# An antibody Fv against a Neobacillus thermonuclease family protein

A leucine on one of the target's helices is the landmark of this site: in the starting model, arginine, phenylalanine and leucine side chains from one antibody loop converge on it. The target is a thermonuclease family protein from Neobacillus, possibly a single domain of it. All structures and outcomes here come from computation, and none from experiment.

Target sequence: MGIHAKTNDWRCDHRSIDAACVSSSTKPYTRKSSRSTDRCCAPQSRDVIQKNVDSNPSDQVPVSLVETIDGDTLKVKYNRKTEAVGYLLVDTPESKKPGMCVQPYAKEAYFRNKQLLEGGKVTIEFEKGRMRDSYGRLLAYVYVDGKSVQETLLQEGFARVAYIMYPPYKYLRLFKEEENQAKKRKVNVWSRPNYVIDRGFEGCEP

Starting Fv: VH: QVQLQQSGAELMKPGASVKISCKATGYIFTFYSMEWVKQRPGHGLEWIGEIYPANGKTNYNEKFKGKATFTADTSSNTAYMQLSSLTSEDSAVYYCARFPRFSPHSVMYWGQGTSVTVSS VL: DIKMTQSPSSMYASLGERVTITCKASQDFGFFVSWFQQKPGKSPKTLIYRAFLLEDGVPSRFSGSGSGQDYSLTISSLEYEDMGIYYCLQDGVLMLTFGSGTKLEIK

Predicted structure:
Amino acid sequence: MGIHAKTNDWRCDHRSIDAACVSSSTKPYTRKSSRSTDRCCAPQSRDVIQKNVDSNPSDQVPVSLVETIDGDTLKVKYNRKTEAVGYLLVDTPESKKPGMCVQPYAKEAYFRNKQLLEGGKVTIEFEKGRMRDSYGRLLAYVYVDGKSVQETLLQEGFARVAYIMYPPYKYLRLFKEEENQAKKRKVNVWSRPNYVIDRGFEGCEP
Amino acid sequence: QVQLQQSGAELMKPGASVKISCKATGYIFTFYSMEWVKQRPGHGLEWIGEIYPANGKTNYNEKFKGKATFTADTSSNTAYMQLSSLTSEDSAVYYCARFPRFSPHSVMYWGQGTSVTVSS
Amino acid sequence: DIKMTQSPSSMYASLGERVTITCKASQDFGFFVSWFQQKPGKSPKTLIYRAFLLEDGVPSRFSGSGSGQDYSLTISSLEYEDMGIYYCLQDGVLMLTFGSGTKLEIK
């Protein structure tokens, strides 16, 4: 998804596994072995690692966090390469894009994303079909100890659902319902009237 | 392909113990909890508890504490449930199920079931 | 007390009819609700997970809906193969809880 082009209201069209997925209330696993299996880490050659369209439910793959870029983008080491990761289906306010003002809640979204990622083991999951955008960045669902970062950002009102370029997306309905709950509770980005719009976020910090 | 193969039917006497196995293939055994579920005719589905094979942690439904004991063998990718002090109330089909708890993809995949019959 | 109140306990419906089965949760489980189908002599099969998401290989006539404490499973047009017992499950807390089941028969 073209998550990095937030003010353009574009949907990303470049756009979709040994990992454990266990809730944050239990330790999912202590395994050390999966990083180099040919299926999970290395041998798939489309953009290096391309998943088949028939994803297995256990398709989370481990990555190493390198850097948190903003509220919906990070850098990881994946198959021994540093890769940018754009978060599938979510958009957060922008703070560092050249030529743009800082949007309200952009720094809060960045900080919350960073805080979540520092708490445990990071894994990613691809959507069916496409793994990368046209600029070579990974497009993924992001997890810490099996708990979805996208769901947390939506539930806490730091993100909107966005970048719906090539449905179906396996978690789209779930993410939209979680967004709707945050909107009803008027949390964070939703506390500002007319701030969240179809194309992104309307306004600047003073 | 995820597959959970359970041990065969058991005919038991009251007061005995039985151990049911659940062999997992098609996924990494230590990545997910294994759930155990009881089904008696007319009583629906009843959660017994779970084990996390990676560290052996267990959580039991209070109703089954002292009745059921879970273990897991990571070298054979097999989970076990032992039922002790069997009575006629323990006659049921018992399922194992793999479950990625608290996940956006929290899909339960079930074994074929093991029938336990306790007869006097 | 953690409970999933499922209704109806049984029902008859005609082929092609829209069927709705409900579960009322004792608390908000954060969309951690699943629906299963069980045919005689078979293990349960996941139809819907996370309240809304359709499992791979499940016909699109099945759908889930709900929020808060009220959840439902809908079959948009009943087919003969849909006979069986349906269960809801909550997994939003440590203890898993199933609904009591709904037996669906075709008249």
């Amino acid at each position: 998804m073209g998550i990095h082009a937030k003010t353009n209201d574009w949907r990303c069209d470049h756009r979709s596994i040994d990992a454990a997925c266990v809730s944050s209330s239990t330790k999912p696993y202590t395994r050390k072995s999966s990083r180099s299996t040919d299926r999970c880490c290395a041998p798939q050659s489309r953009d290096v690692i391309q998943k088949n369209v028939d994803s297995n439910p256990s398709d989370q793959v481990p990555v190493s966090l390198v850097e948190t870029i903003d509220g919906d983008t990070l850098k990881v080491k994946y198959n021994r390469k540093t890769e940018a990761v754009g978060y599938l289906l979510v958009d957060t306010p922008e703070s560092k894009k050249p030529g743009m003002c800082v949007q309200p809640y952009a720094k809060e979204a960045y900080f919350r994303n960073k805080q979540l990622l520092e708490g445990g083991k990071v894994t990613i999951e691809f959507e069916k079909g496409r793994m990368r955008d046209s600029y070579g960045r990974l497009l993924a669902y992001v997890y810490v100890d099996g708990k979805s970062v996208q769901e947390t950002l939506l539930q806490e009102g730091f993100a909107r659902v966005a970048y719906i370029m090539y449905p179906p997306y396996k978690y789209l309905r779930l993410f939209k319902e979680e967004e709707n709950q945050a909107k009803k509770r008027k949390v964070n980005v939703w506390s500002r009237p007319n701030y969240v719009i179809d194309r992104g976020f309307e306004g600047c910090e003073p | 392909q995820v597959q959970l193969q359970q041990s065969g039917a058991e005919l038991m006497k009251p007061g005995a113990s039985v151990k049911i196995s659940c062999k997992a293939t098609g996924y990494i055994f230590t990545f997910y909890s294994m759930e155990w579920v009881k089904q008696r005719p007319g009583h629906g589905l009843e959660w017994i508890g779970e084990i996390y094979p990676a560290n052996g942690k267990t959580n039991y439904n209070e109703k089954f504490k002292g009745k059921a004991t879970f273990t897991a063998d990571t070298s054979s990718n097999t989970a076990y449930m032992q039922l002790s002090s069997l009575t006629s109330e323990d006659s049921a089909v018992y399922y194992c199920a793999r479950f990625p708890r608290f996940s956006p993809h929290s899909v339960m995949y079930w074994g074929q079931g093991t029938s336990v019959t306790v007869s006097s | 007390d953690i409970k999933m109140t499922q209704s109806p306990s049984s029902m008859y419906a005609s082929l092609g009819e829209r069927v709705t089965i409900t579960c009322k949760a004792s608390q908000d489980f954060g969309f951690f609700v699943s629906w299963f189908q069980q045919k005689p002599g078979k293990s349960p099969k996941t139809l819907i997970y996370r309240a809304f998401l359709l499992e791979d290989g499940v016909p699109s006539r099945f759908s889930g809906s709900g929020s808060g404490q009220d959840y439902s499973l809908t079959i948009s047009s009943l087919e003969y193969e849909d006979m069986g017992i349906y269960y809801c499950l909550q997994d939003g807390v440590l203890m898993l809880t199933f609904g009591s089941g709904t037996k669906l028969e075709i008249k």

HC and LC mark the antibody's heavy and light chains, each numbered sequentially. Initially, LC R50, F52 and L53 surround that leucine, target L174, and LC R50 also forms salt bridges with target E151 and E178. LC F31 lies against target E177, E178 and Q181, while HC P104 and H105 reach target Y171. Each variant is compared with the parent sequence, the best design up to that point.

## CDR-L2 and the heavy-chain loops

The first variant combines HC Y32L/S103G with LC F52Y. In the parent, HC Y32 rests on target S58, HC S103 grazes target Q60 and G146, and LC F52 covers target R173, L174 and E177. If the binder takes on these mutations, its predicted engagement is severely impaired. No reliable pose emerges. A lost aromatic ring, a more flexible loop or a poorly accommodated hydroxyl could each be responsible.

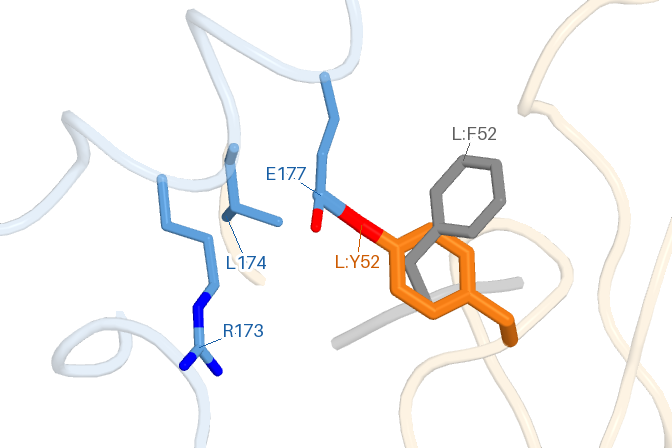
LC F52Y near target R173, L174 and E177, with the old side chain gray, the new one orange and target residues blue. These views use one predicted model apiece and draw its polar contacts as dashes; a bond that most other predictions lack is treated as absent in the text.

HC H105I replaces a CDR-H3 histidine that touches target P57 and Y171. The short version: likely much worse binding. The model cannot place this variant with confidence, which suggests that a branched aliphatic side chain substitutes poorly for a flat, polar one here.

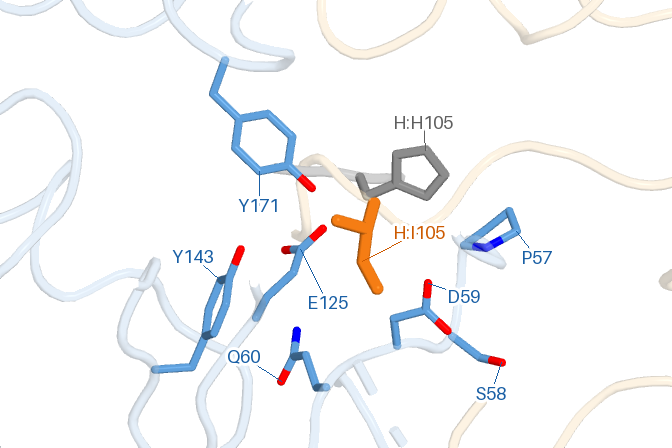
HC H105I laid onto the earlier pose, with target P57, Q60, E125 and Y171 among the residues drawn.

HC F102G and LC L53A shorten a phenylalanine that brushes target G146 and a leucine that sits against target L174. This pair is predicted to come out far behind the parent sequence. Its pose is unresolved. Both mutations remove nonpolar surface, and the glycine may also loosen CDR-H3, but their effects cannot be separated.

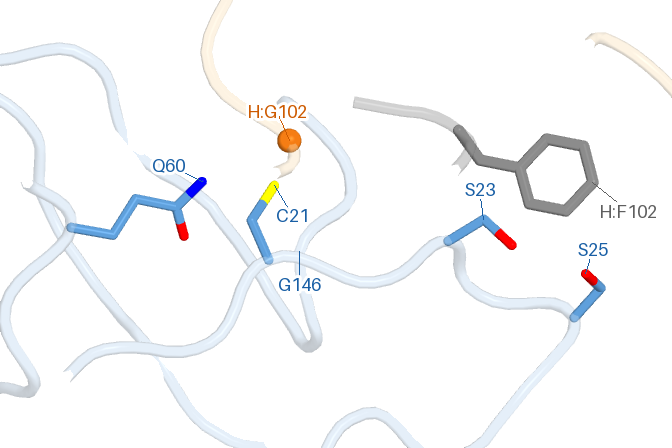
HC F102G laid onto the earlier pose, with target C21, S23, S25, Q60 and G146.

LC F52G, on its own, removes the ring lying across target R173, L174 and E177. The thing to know is that it greatly weakens the modelled interaction. No dependable complex forms. The ring probably anchors CDR-L2 by covering the target leucine and the aliphatic stems of its charged neighbours.

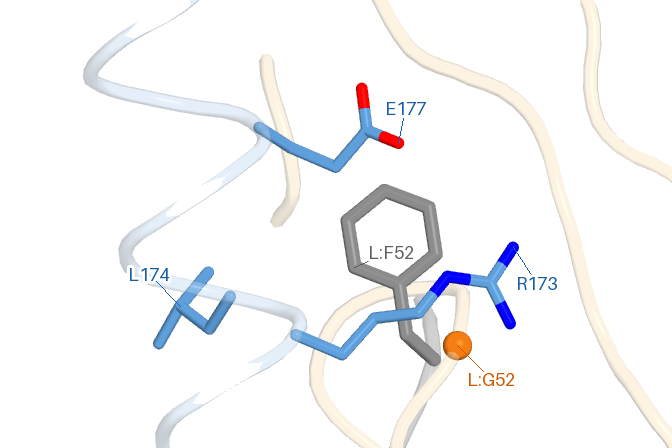
LC F52G laid onto the earlier pose, beside target R173, L174 and E177.

## CDR-H3, CDR-L2 and the target's tyrosines

HC F31N/P104L changes a CDR-H1 residue with no persistent contact and a proline that meets target Y143, S148 and Y171. The binder with this pair is a much stronger predicted hit and becomes the parent sequence. The pose shifts, and HC L104 keeps the proline's partners while adding target Y141, E151 and F175. HC N31 makes no steady contact. Leucine plausibly reaches deeper into this aromatic pocket, although neither mutation is tried alone.

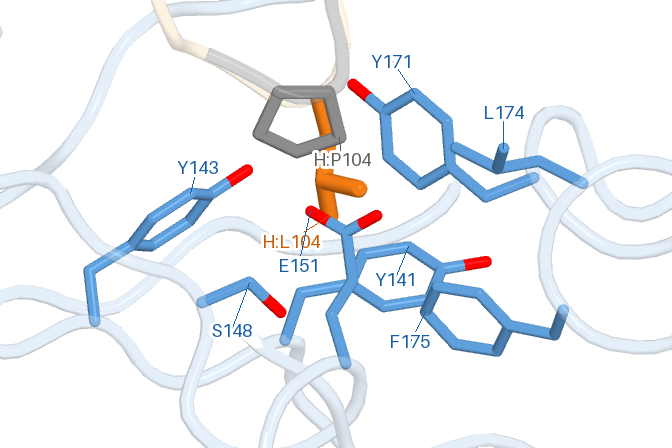
HC P104L among target Y141, Y143, S148, E151, Y171, L174 and F175, with the old binder laid onto the new pose.

HC H105N alters the histidine, which now touches only target Y171. With this mutation, engagement will likely be sharply impaired. The antibody adopts a different pose, in which HC N105 hydrogen-bonds to target Q60 and E125 and leaves target Y171. The new bonds apparently do not make up for the previous arrangement.

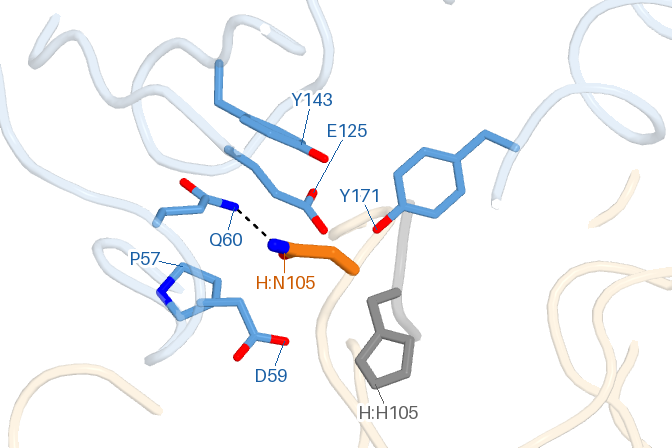
HC H105N near target Q60, E125 and Y171, with the old binder laid onto the new pose.

The next variant pairs HC I28M, at a position without lasting contact, with LC L53V, where leucine touches target Y171 and L174. In short, much worse binding is likely. The pose differs, with HC M28 skimming target N52 and LC V53 meeting target K170, Y171 and L174. Valine retains the leucine's partners, so these contacts do not explain the loss.

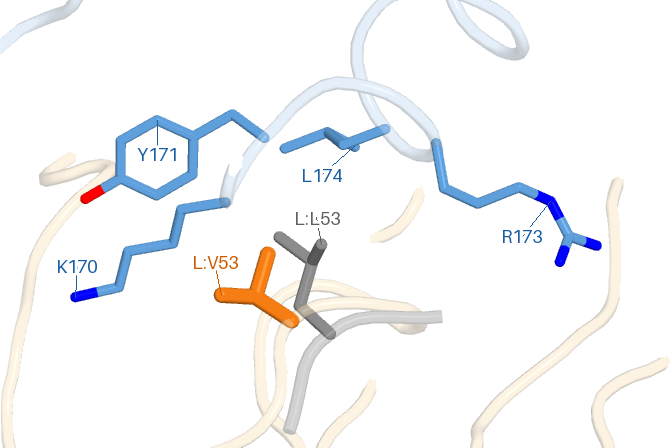
LC L53V beside target K170, Y171, R173 and L174.

HC H105N returns with LC L53I/L94R. In the parent, HC H105 touches target Y171, LC L53 touches target Y171 and L174, and LC L94 has no steady partner. This variant is expected to finish behind the parent sequence. In its altered pose, HC N105 hydrogen-bonds to target Q60 and lies against target E125, while LC R94 reaches target Q44. LC I53 contacts target K170 and Y171 but loses target L174, which may contribute to the decline.

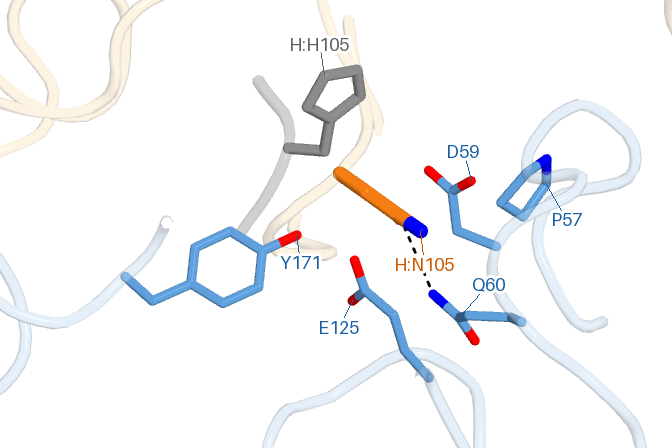
HC H105N near target P57, D59, Q60, E125 and Y171, with the old binder laid onto the new pose.

Another variant combines HC P100K/H105N with LC M95T. Of the original residues, only HC H105 has a steady partner, target Y171. The combination strengthens the predicted interaction, and all three mutations are carried forward. After a shift in pose, HC N105 rests on target Y171, HC K100 lightly touches target Q60, and LC T95 has no stable contact. Since HC H105N alone fares poorly, its effect evidently depends on its companions. Replacing the proline may let CDR-H3 keep the asparagine by the tyrosine, but no variant isolates this.

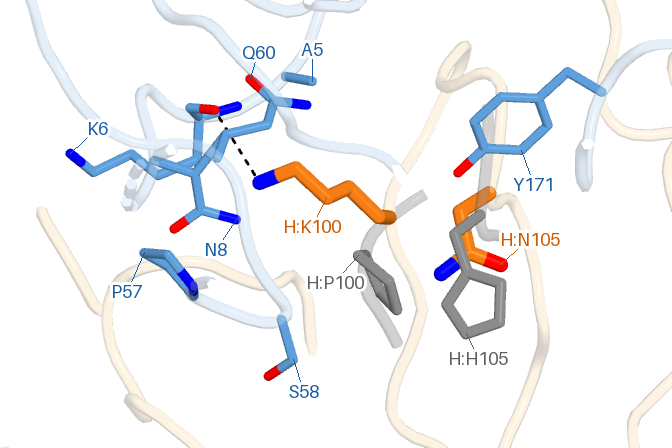
HC P100K/H105N with nearby target residues, including P57, S58, Q60 and Y171.

## CDR-L3 and the surrounding loops

LC D91H replaces a CDR-L3 aspartate with no regular target contact. The resulting binder is a stronger predicted hit and is the new parent sequence. LC H91 makes no steady contact either, but the backbone of HC L104 gains a hydrogen bond to target Y143. The effect appears indirect, perhaps through a change in how the light chain supports CDR-H3.

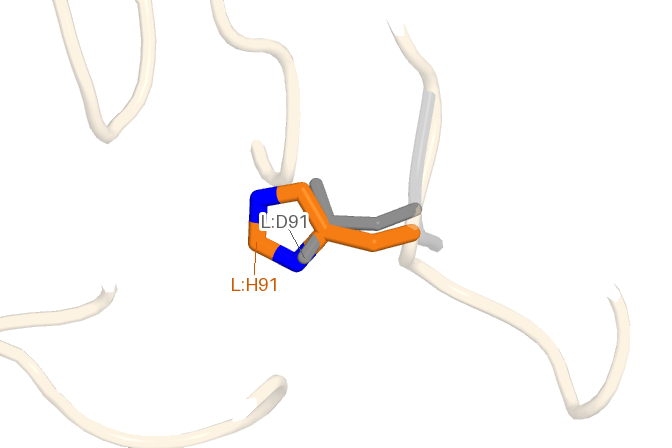
LC D91H, with no target residue close enough to be drawn.

HC N105W and LC D28T replace the asparagine on target Y171 and an aspartate now salt-bridged to target R185. If the binder takes on both, its modelled engagement is heavily impaired. No trustworthy pose is found. Tryptophan may be too bulky, and threonine cannot preserve the charge pair, so either could be the cause.

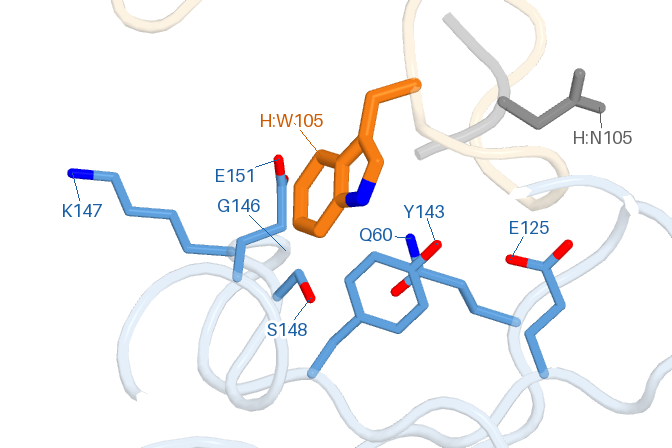
HC N105W laid onto the earlier pose, with target Q60, E125, Y143 and E151 among the residues drawn.

HC F102Y/M108D comes with LC L94R. HC F102 currently lies against target K147, and the other two positions lack steady contacts. The short version is that binding is likely much worse. The antibody settles differently: HC Y102 meets target Q60, LC R94 grazes target D9 and R11, and HC D108 has no steady partner. The added charges or the hydroxyl may disturb the loops, but the contacts identify no single cause.

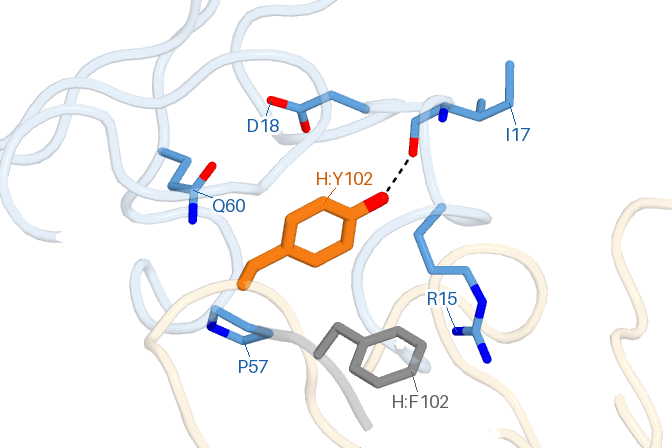
HC F102Y near target R15, I17, D18, P57 and Q60, with the old binder laid onto the new pose.

HC Y32W enlarges a CDR-H1 tyrosine that now hydrogen-bonds to target D59. It is predicted to come out about level with the parent sequence, which is retained. HC W32 keeps the hydrogen bond, suggesting that either aromatic donor serves here.

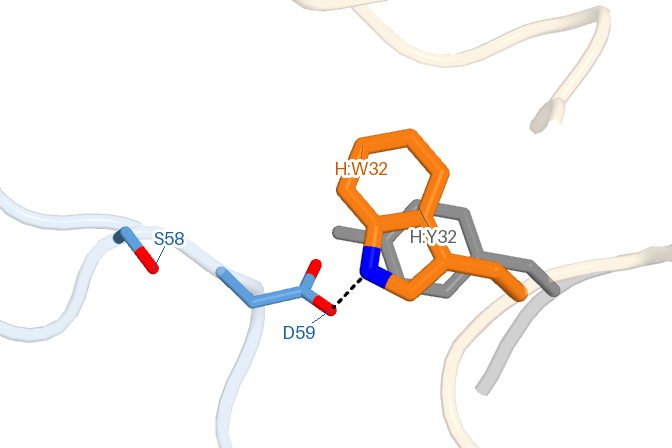
HC Y32W beside target S58 and D59.

LC G30A/L53Y changes a glycine without steady contact and the leucine against target Y171 and L174. Together, these mutations greatly weaken the predicted interaction. The pose cannot be assigned reliably. Tyrosine may crowd the target helix, or alanine may disfavor a backbone conformation that CDR-L1 needs.

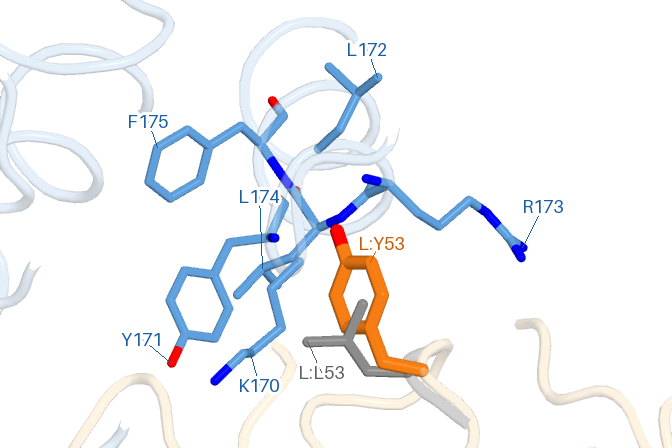
LC G30A/L53Y is represented by L53Y, laid onto the earlier pose beside target K170, Y171, L172, R173, L174 and F175.

## The complete interface

The best design carries HC F31N/P100K/P104L/H105N and LC D91H/M95T. It is predicted to bind far better than the starting Fv, and its interface is modelled with confidence.

Final Fv: VH: QVQLQQSGAELMKPGASVKISCKATGYIFTNYSMEWVKQRPGHGLEWIGEIYPANGKTNYNEKFKGKATFTADTSSNTAYMQLSSLTSEDSAVYYCARFKRFSLNSVMYWGQGTSVTVSS VL: DIKMTQSPSSMYASLGERVTITCKASQDFGFFVSWFQQKPGKSPKTLIYRAFLLEDGVPSRFSGSGSGQDYSLTISSLEYEDMGIYYCLQHGVLTLTFGSGTKLEIK

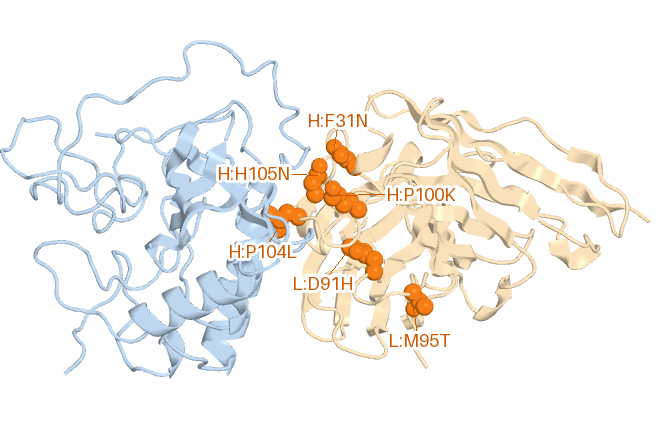
The final complex, with the target pale blue, the binder pale orange and side chains that differ from the start as orange spheres.

## What the target wants

The predictions favor nonpolar contact in two adjoining places. The pocket lined by target Y141, Y143, Y171 and F175 suits leucine at HC 104, with a backbone hydrogen bond to target Y143. The helix around target L174 suits phenylalanine at LC 52 and leucine at LC 53. Every variant altering either LC position fares worse, though only LC F52G is tried alone.

Polar contacts border these patches. LC R50 pairs with target E151 and E178, LC D28 pairs with target R185, and the backbone of LC G64 hydrogen-bonds to target R173. LC F31 covers target L174, E177, E178 and Q181, and HC F102 rests on target K147. These contacts are worth preserving, although none is tested in isolation. Target D59 accepts either tyrosine or tryptophan at HC 32.

At HC 105, the models favor a modest polar side chain against target Y171: histidine, or asparagine when accompanied by HC P100K and LC M95T. Positions off the interface can also matter, as histidine at LC 91 shows. The predictions argue against stripping the ring from LC 52, placing large hydrophobic residues at HC 105, and accepting new hydrogen bonds that come with a different pose.